A binder for this site has to engage a cluster of carboxylates alongside small, largely nonpolar side chains, and burying a charge is costly unless a partner replaces the water it loses. The target is a TfoX N-terminal domain-containing protein from a Deltaproteobacteria bacterium, and the binder is a nanobody. All structures and binding outcomes here are modeled predictions, not measurements.

Target sequence: MSEPSPEVIAAFETALPEDDRVEQKKMFGSPCAFVHRQMFFGTFEASIVARVGPERVLALAEQPGMQVFTLAPDKQWDDYVQMDPTTDPAMVAELATEALAWAAALPKKVKRPKKKLRRRRQKASPTG

Starting nanobody: EVQLVESGGGLVQPGGSLRLSCAASGVTGRIIGMGWFRQAPGKGREFVATHIDTRRTRRTNYADSVKGRFTISRDNAGNSVYLQMNSLRAEDTAVYYCLFIALGPGNRPGREAYWGQGTQVTVSS

This is the structural model for those sequences.
Amino acid sequence: MSEPSPEVIAAFETALPEDDRVEQKKMFGSPCAFVHRQMFFGTFEASIVARVGPERVLALAEQPGMQVFTLAPDKQWDDYVQMDPTTDPAMVAELATEALAWAAALPKKVKRPKKKLRRRRQKASPTG
Amino acid sequence: EVQLVESGGGLVQPGGSLRLSCAASGVTGRIIGMGWFRQAPGKGREFVATHIDTRRTRRTNYADSVKGRFTISRDNAGNSVYLQMNSLRAEDTAVYYCLFIALGPGNRPGREAYWGQGTQVTVSS
């Protein structure tokens, strides 16, 4: 089980908005934050990620220590910026607040009711 | 105008103790985080300790390298942060910087980060 370092956790916790709509939970042991069931801010390995949209990510990636979030060597999530935990805490917090606003403006995901014993090829998500 | 006054650094022998202090004035938002970072010669800035006090979280975090030897604390007013450093080692030699993180003015959701100018800690025989 891989847990982020105390530095990564501290960077995440100090920047996390205090908005009542924010839900914090762990994804595979890594602290992450959601609004309207949309992830907007979190930790990944030794880094912090914020969902600010693809145009904003491209602009941010021009700065040192900022890059497009890369989940695997050939897989990028274009709407997330990835940053080092040594990033200025004010910048991390600014991006977390921006990410909250961006994700909160997205259409709210609809929670599908659990279906009793029907798990075959049926899709329960409206975007599925 | 925000001012941070750091003190308590100096020269100490291995195994010794020092207590760093950092006092903030002029901060207008609620202080929700305070901490210490350090930078050794030729190295990047390294996290040491934080104390976080938000609506969601009251937590102290330490770097593994200092856990058990260093203790972060604050005064009752929350405008001063301290670092008690015990069992000091040569590897602890660095410039130590305090950090305060506060909410933005009014009801704004932003954060303001205020860094001290640094205080030298030297652990040598």

Numbering runs sequentially along each chain, without an antibody scheme. Each round makes substitutions in the nanobody's parent sequence, the best so far, which only an improvement replaces.

## Round 1: positions 54 and 56

In CDR2, T54 rests against target E18, while R56 packs on target L16 and V22 and hydrogen-bonds to the D19 and V22 backbone. Might T54Y/R56L be expected to bind more poorly?

Yes, far poorer binding is expected, and no reliable complex emerges. Leucine cannot make arginine's side-chain hydrogen bonds, and tyrosine may crowd position 54; either could be responsible.

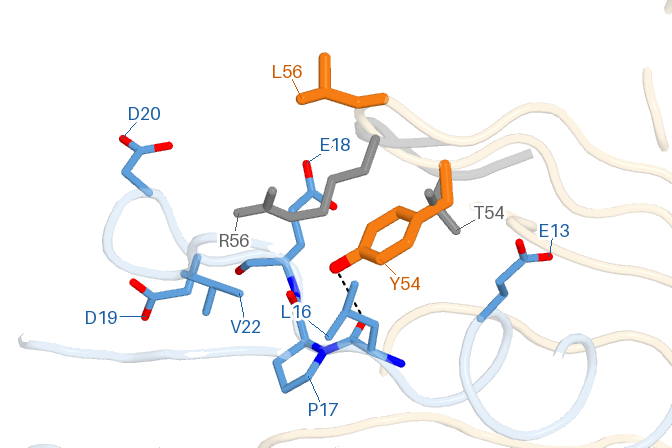
T54Y/R56L near target L16, E18, D19 and V22, with old side chains gray, new ones orange and target residues blue. Dashes in these pictures mark polar contacts in a single prediction; the discussion ignores those that don't recur across predictions.

## Round 2: positions 30 and 59

R30 in CDR1 forms a salt bridge with target E18, and R59 in CDR2 forms one with target E13. Is R30N/R59H predicted to bind better or worse than the parent sequence?

Neither; binding looks about equal. N30 has no steady contact, while H59 packs against E13 and hydrogen-bonds to it. The E18 bridge seems dispensable, and a hydrogen bond may suffice at E13.

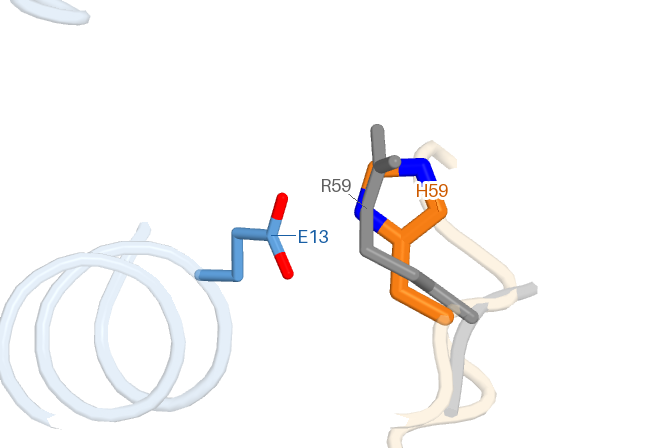
R59H beside target E13.

## Round 3: positions 55 and 109

R55 in CDR2 packs on target E18, shares backbone hydrogen bonds with it and forms a salt bridge with target D20. P109 in CDR3 grazes target T97. How would you describe the predicted impact of R55L/P109V on binding?

Strongly negative, most likely, with no convincing pose. Losing the D20 charge partner is the likelier cause, though replacing proline could also reshape CDR3.

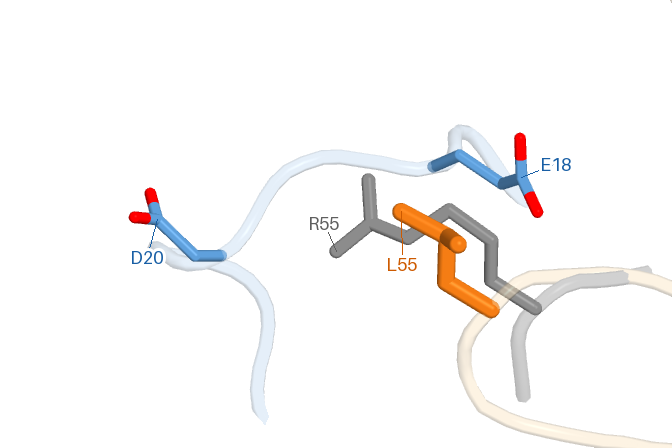
R55L with target E18 and D20.

## Round 4: positions 52 and 103

I52 in CDR2 lies against A10, E13 and T14 on a target helix, and L103 in CDR3 brushes target E18. Might I52L/L103E be expected to weaken binding?

No; binding should be similar. L52 keeps E13 and T14 but loses A10, and binder D64 reaches target P6. E103 brings a like charge near E18 at no evident net cost, perhaps because it lies at the interface's edge.

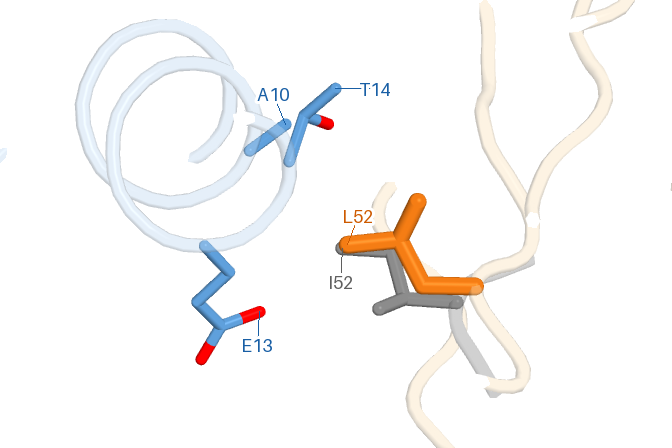
I52L against target A10, E13 and T14.

## Round 5: position 52

I52 still touches target A10, E13 and T14. Should I52V leave predicted binding better or worse?

Better, and it enters the parent sequence. V52 retains E13 and T14, and framework N61 gains contact with target P6. The smaller side chain may let the helix settle more comfortably, although the contacts, much like leucine's, do not explain the gain.

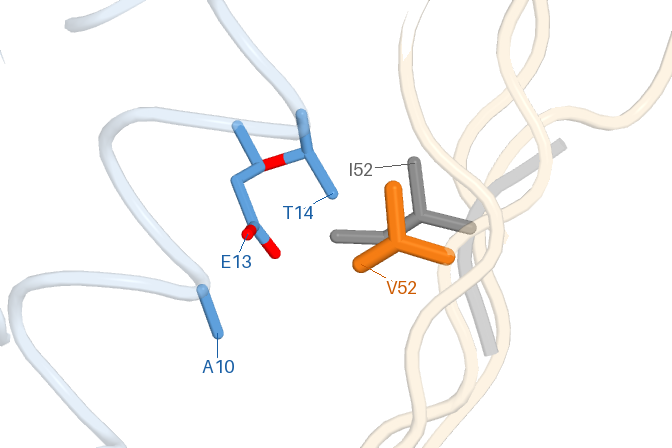
I52V against target A10, E13 and T14.

## Round 6: positions 57 and 59

T57 and R59 in CDR2 both press on target E13, with R59 supplying a salt bridge. What impact would you expect T57D/R59I to have on binding?

A large negative one, most likely; the model finds no dependable complex. Together, the substitutions remove a positive partner of E13 and put a negative charge beside it, plausibly turning attraction into repulsion.

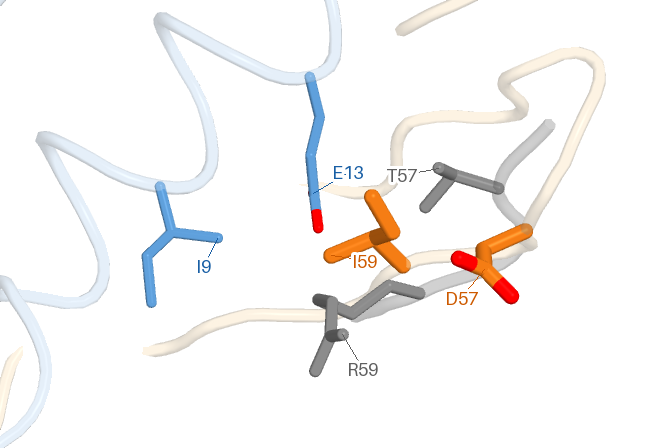
T57D/R59I laid onto the earlier design's pose, near target I9 and E13.

## Round 7: positions 54 and 111

T54 now only skims target E13 and E18. R111 in CDR3 hydrogen-bonds to the backbone of target T14 and L16 and packs on A93. Might T54I/R111K be expected to bind more poorly?

Yes, much poorer binding is expected, without a trustworthy pose. Lysine preserves the charge, whereas isoleucine puts a larger, nonpolar group near two glutamates. That makes T54I the likelier culprit, though it is not tested alone.

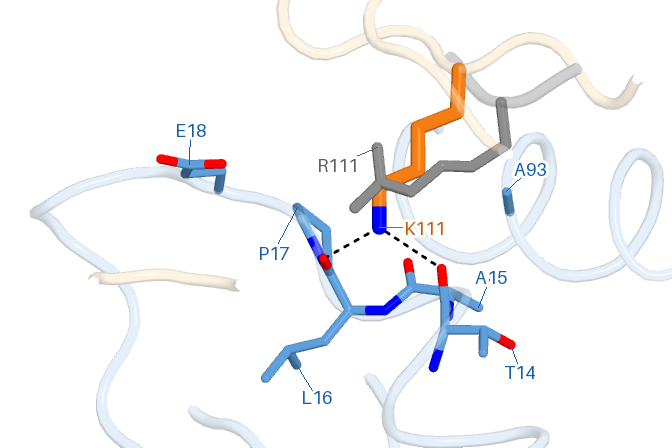
R111K near target T14, L16 and A93.

## Round 8: position 101

I101 in CDR3 sits against target T14 and P89. Does I101V make predicted binding better or worse?

Neither; it looks about equal. V101 keeps both contacts, so the extra carbon seems unnecessary. Elsewhere, binder V52 loses target T14 and binder P109 loses target T97.

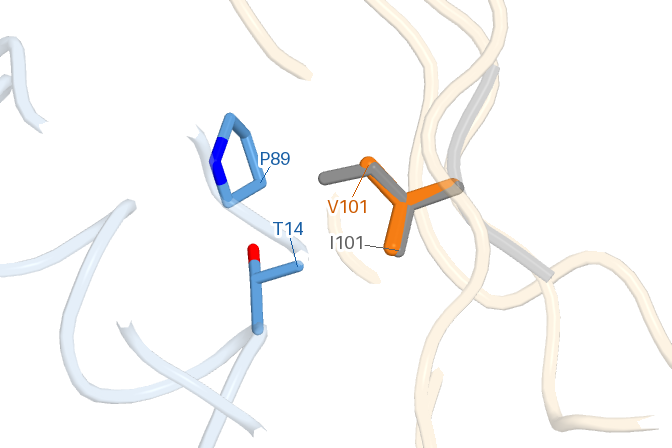
I101V with target T14 and P89.

## Round 9: position 56

R56 packs on target L16 and V22 and hydrogen-bonds to the D19 and V22 backbone. How would you describe the predicted impact of R56Y?

Positive, most likely, and Y56 is carried forward. It packs against target L16, P17, E18, V22 and Q24 and hydrogen-bonds to the P17 and D19 backbone. A broad ring with a polar tip apparently suits this spot better than a positive charge, even though a few contacts disappear elsewhere, including one hydrogen bond from binder R55 to E18.

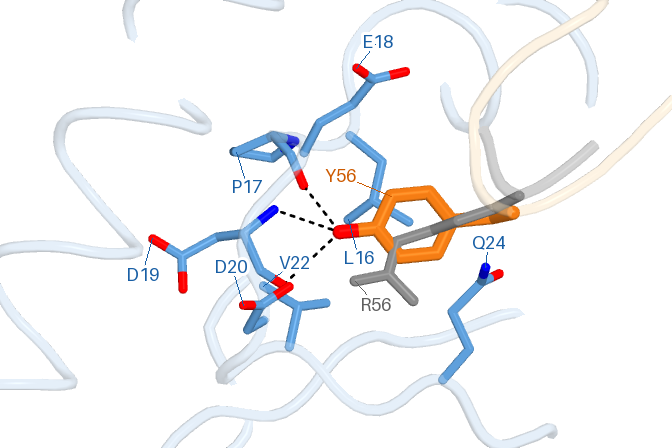
R56Y among target L16, P17, E18, D19, V22 and Q24.

## Round 10: position 30

R30 still forms its salt bridge with target E18. Might R30W be expected to bind more poorly?

Yes, far poorer binding is expected, and no credible pose remains. Since round 2 tolerates losing this bridge, tryptophan's bulk is the more plausible problem, perhaps crowding the interface or distorting CDR1.

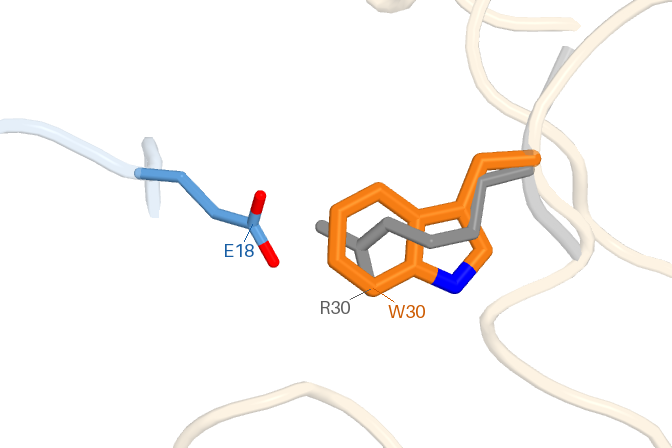
R30W laid onto the earlier design's pose, beside target E18.

## Round 11: positions 56 and 57

Y56 covers the target patch around L16 and V22, and T57 touches target E13. Is Y56V/T57R predicted to bind better or worse than the parent sequence?

Far worse, with no reliable complex. Valine lacks tyrosine's reach and hydroxyl, which probably matters. Arginine might suit E13 in charge yet be too large at 57; the two effects cannot be separated.

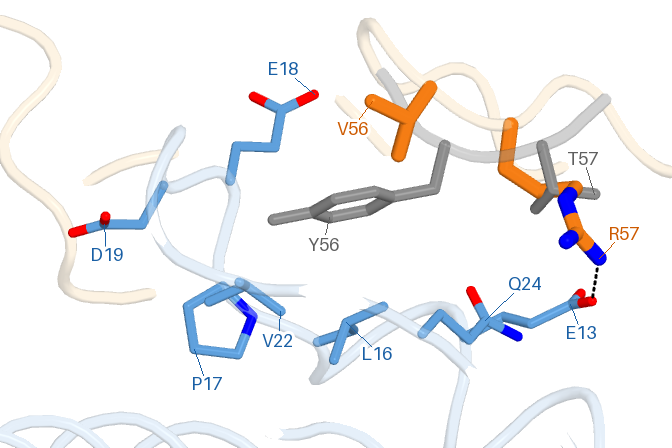
Y56V/T57R near target E13, L16, P17, V22 and Q24.

## Round 12: positions 50 and 111

T50 in CDR2 packs on target A10, while R111 contacts target A93 and the T14 and L16 backbone. What impact would you expect from T50V/R111K?

Positive, most likely, and both substitutions join the parent sequence. V50 stays on A10, whose methyl group may prefer a nonpolar neighbor. K111 keeps arginine's contacts and adds a hydrogen bond to the target A15 backbone, while binder N61 regains target P6. Neither substitution earns sole credit, but lysine's acceptability here strengthens the suspicion against T54I.

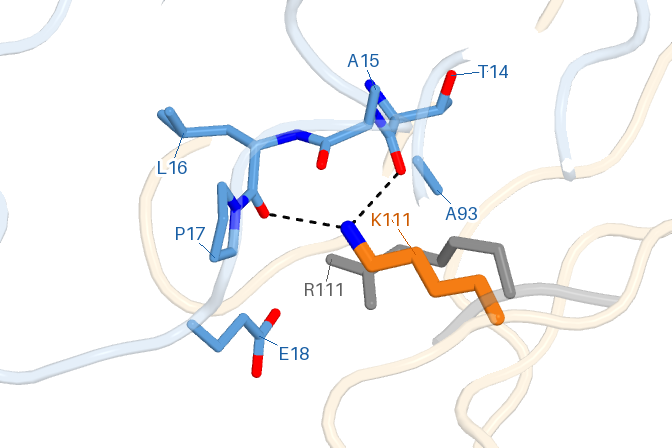
R111K with target T14, A15, L16 and A93.

## Round 13: positions 54 and 111

T54 lightly touches target E13 and E18, and K111 hydrogen-bonds to the backbone of target T14, A15 and L16. Might T54N/K111R be expected to bind more poorly?

No; it should bind better, and both are kept. N54 hydrogen-bonds to the E13 backbone, while R111 gives up the A15 bond. Binder V52 loses target T14, and binder L99 and W115 lose target P89. The new amide bond may outweigh these losses, though the return to arginine could also contribute.

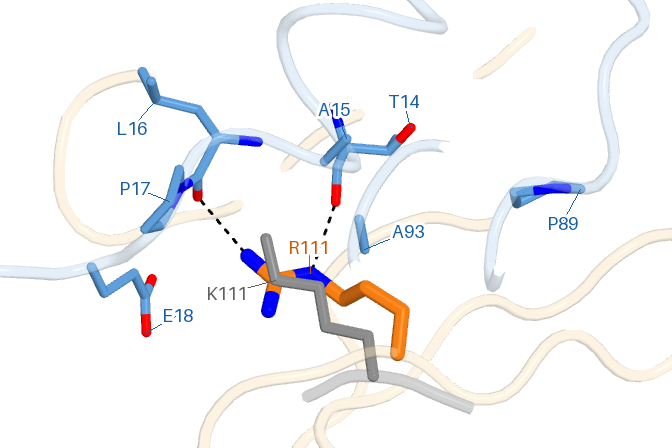
K111R with target T14, A15, L16 and A93.

## Round 14: positions 101 and 109

I101 contacts target T14 and P89, and P109 hardly reaches target T97. Should I101V/P109N leave predicted binding better or worse?

Neither; it looks about equal. N109 packs on target P17 and T97 and hydrogen-bonds to the E18 backbone. However, V101 loses T14, and binder R59 stops packing on target E13, so gains and losses may cancel.

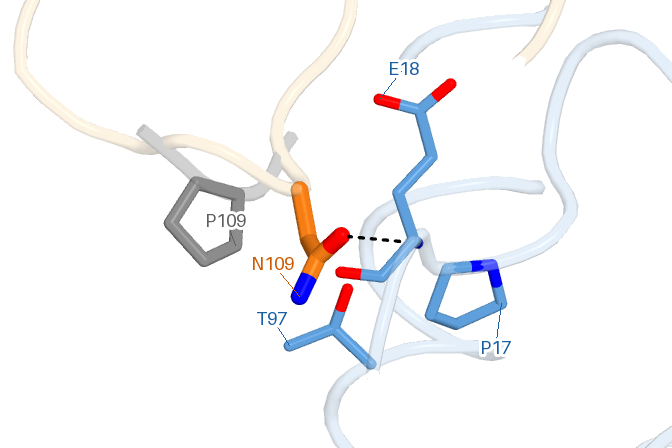
P109N near target P17, E18 and T97.

## Round 15: positions 57 and 109

T57 rests on target E13, and P109 remains at the fringe of target T97. How would you describe the predicted impact of T57V/P109N?

Negligible, most likely. V57 still packs on E13, suggesting that threonine's hydroxyl is optional. N109 repeats its round 14 contacts and adds a hydrogen bond from its backbone to T97. Binder V52 regains target T14, while Y56 loses target Q24. Additional hydrogen bonds may merely replace those made with water.

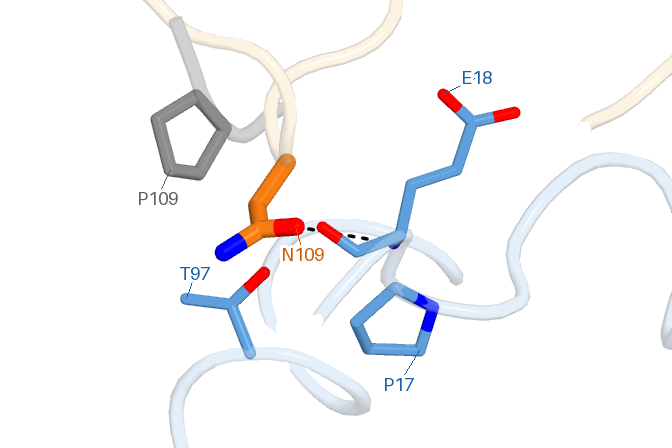
P109N with target P17, E18 and T97.

## What the target favors

The best design comes from round 13. It carries T50V/I52V/T54N/R56Y and is predicted to bind far better than the starting nanobody, with a confidently modeled interface.

Final nanobody: EVQLVESGGGLVQPGGSLRLSCAASGVTGRIIGMGWFRQAPGKGREFVAVHVDNRYTRRTNYADSVKGRFTISRDNAGNSVYLQMNSLRAEDTAVYYCLFIALGPGNRPGREAYWGQGTQVTVSS

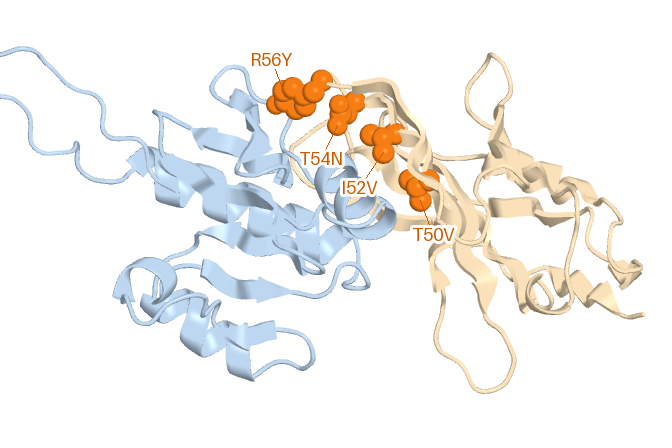
The whole final complex, with the target pale blue, the binder pale orange and side chains that differ from the start as orange spheres.

The predictions favor an interface centered on CDR2. Against the target helix bearing A10 and E13, they favor compact nonpolar side chains at binder positions 50 and 52, a small polar amide at 54, a small uncharged residue at 57 and a hydrogen-bond donor at 59. Along the adjoining target loop, they favor R55 paired with D20 and Y56 spanning the L16 and V22 patch. In CDR3, isoleucine or valine at 101 covers target P89, and arginine or lysine at 111 engages the backbone of target T14 and L16. Framework F47 and N61 add packing around target P6 and A10.

The clearest substitution to avoid is tryptophan at binder position 30. With less certainty, because they appear only in pairs, the predictions also disfavor large hydrophobic residues at 54, leucine at 55, aliphatic residues at 56, charged residues at 57, isoleucine at 59 and valine at 109.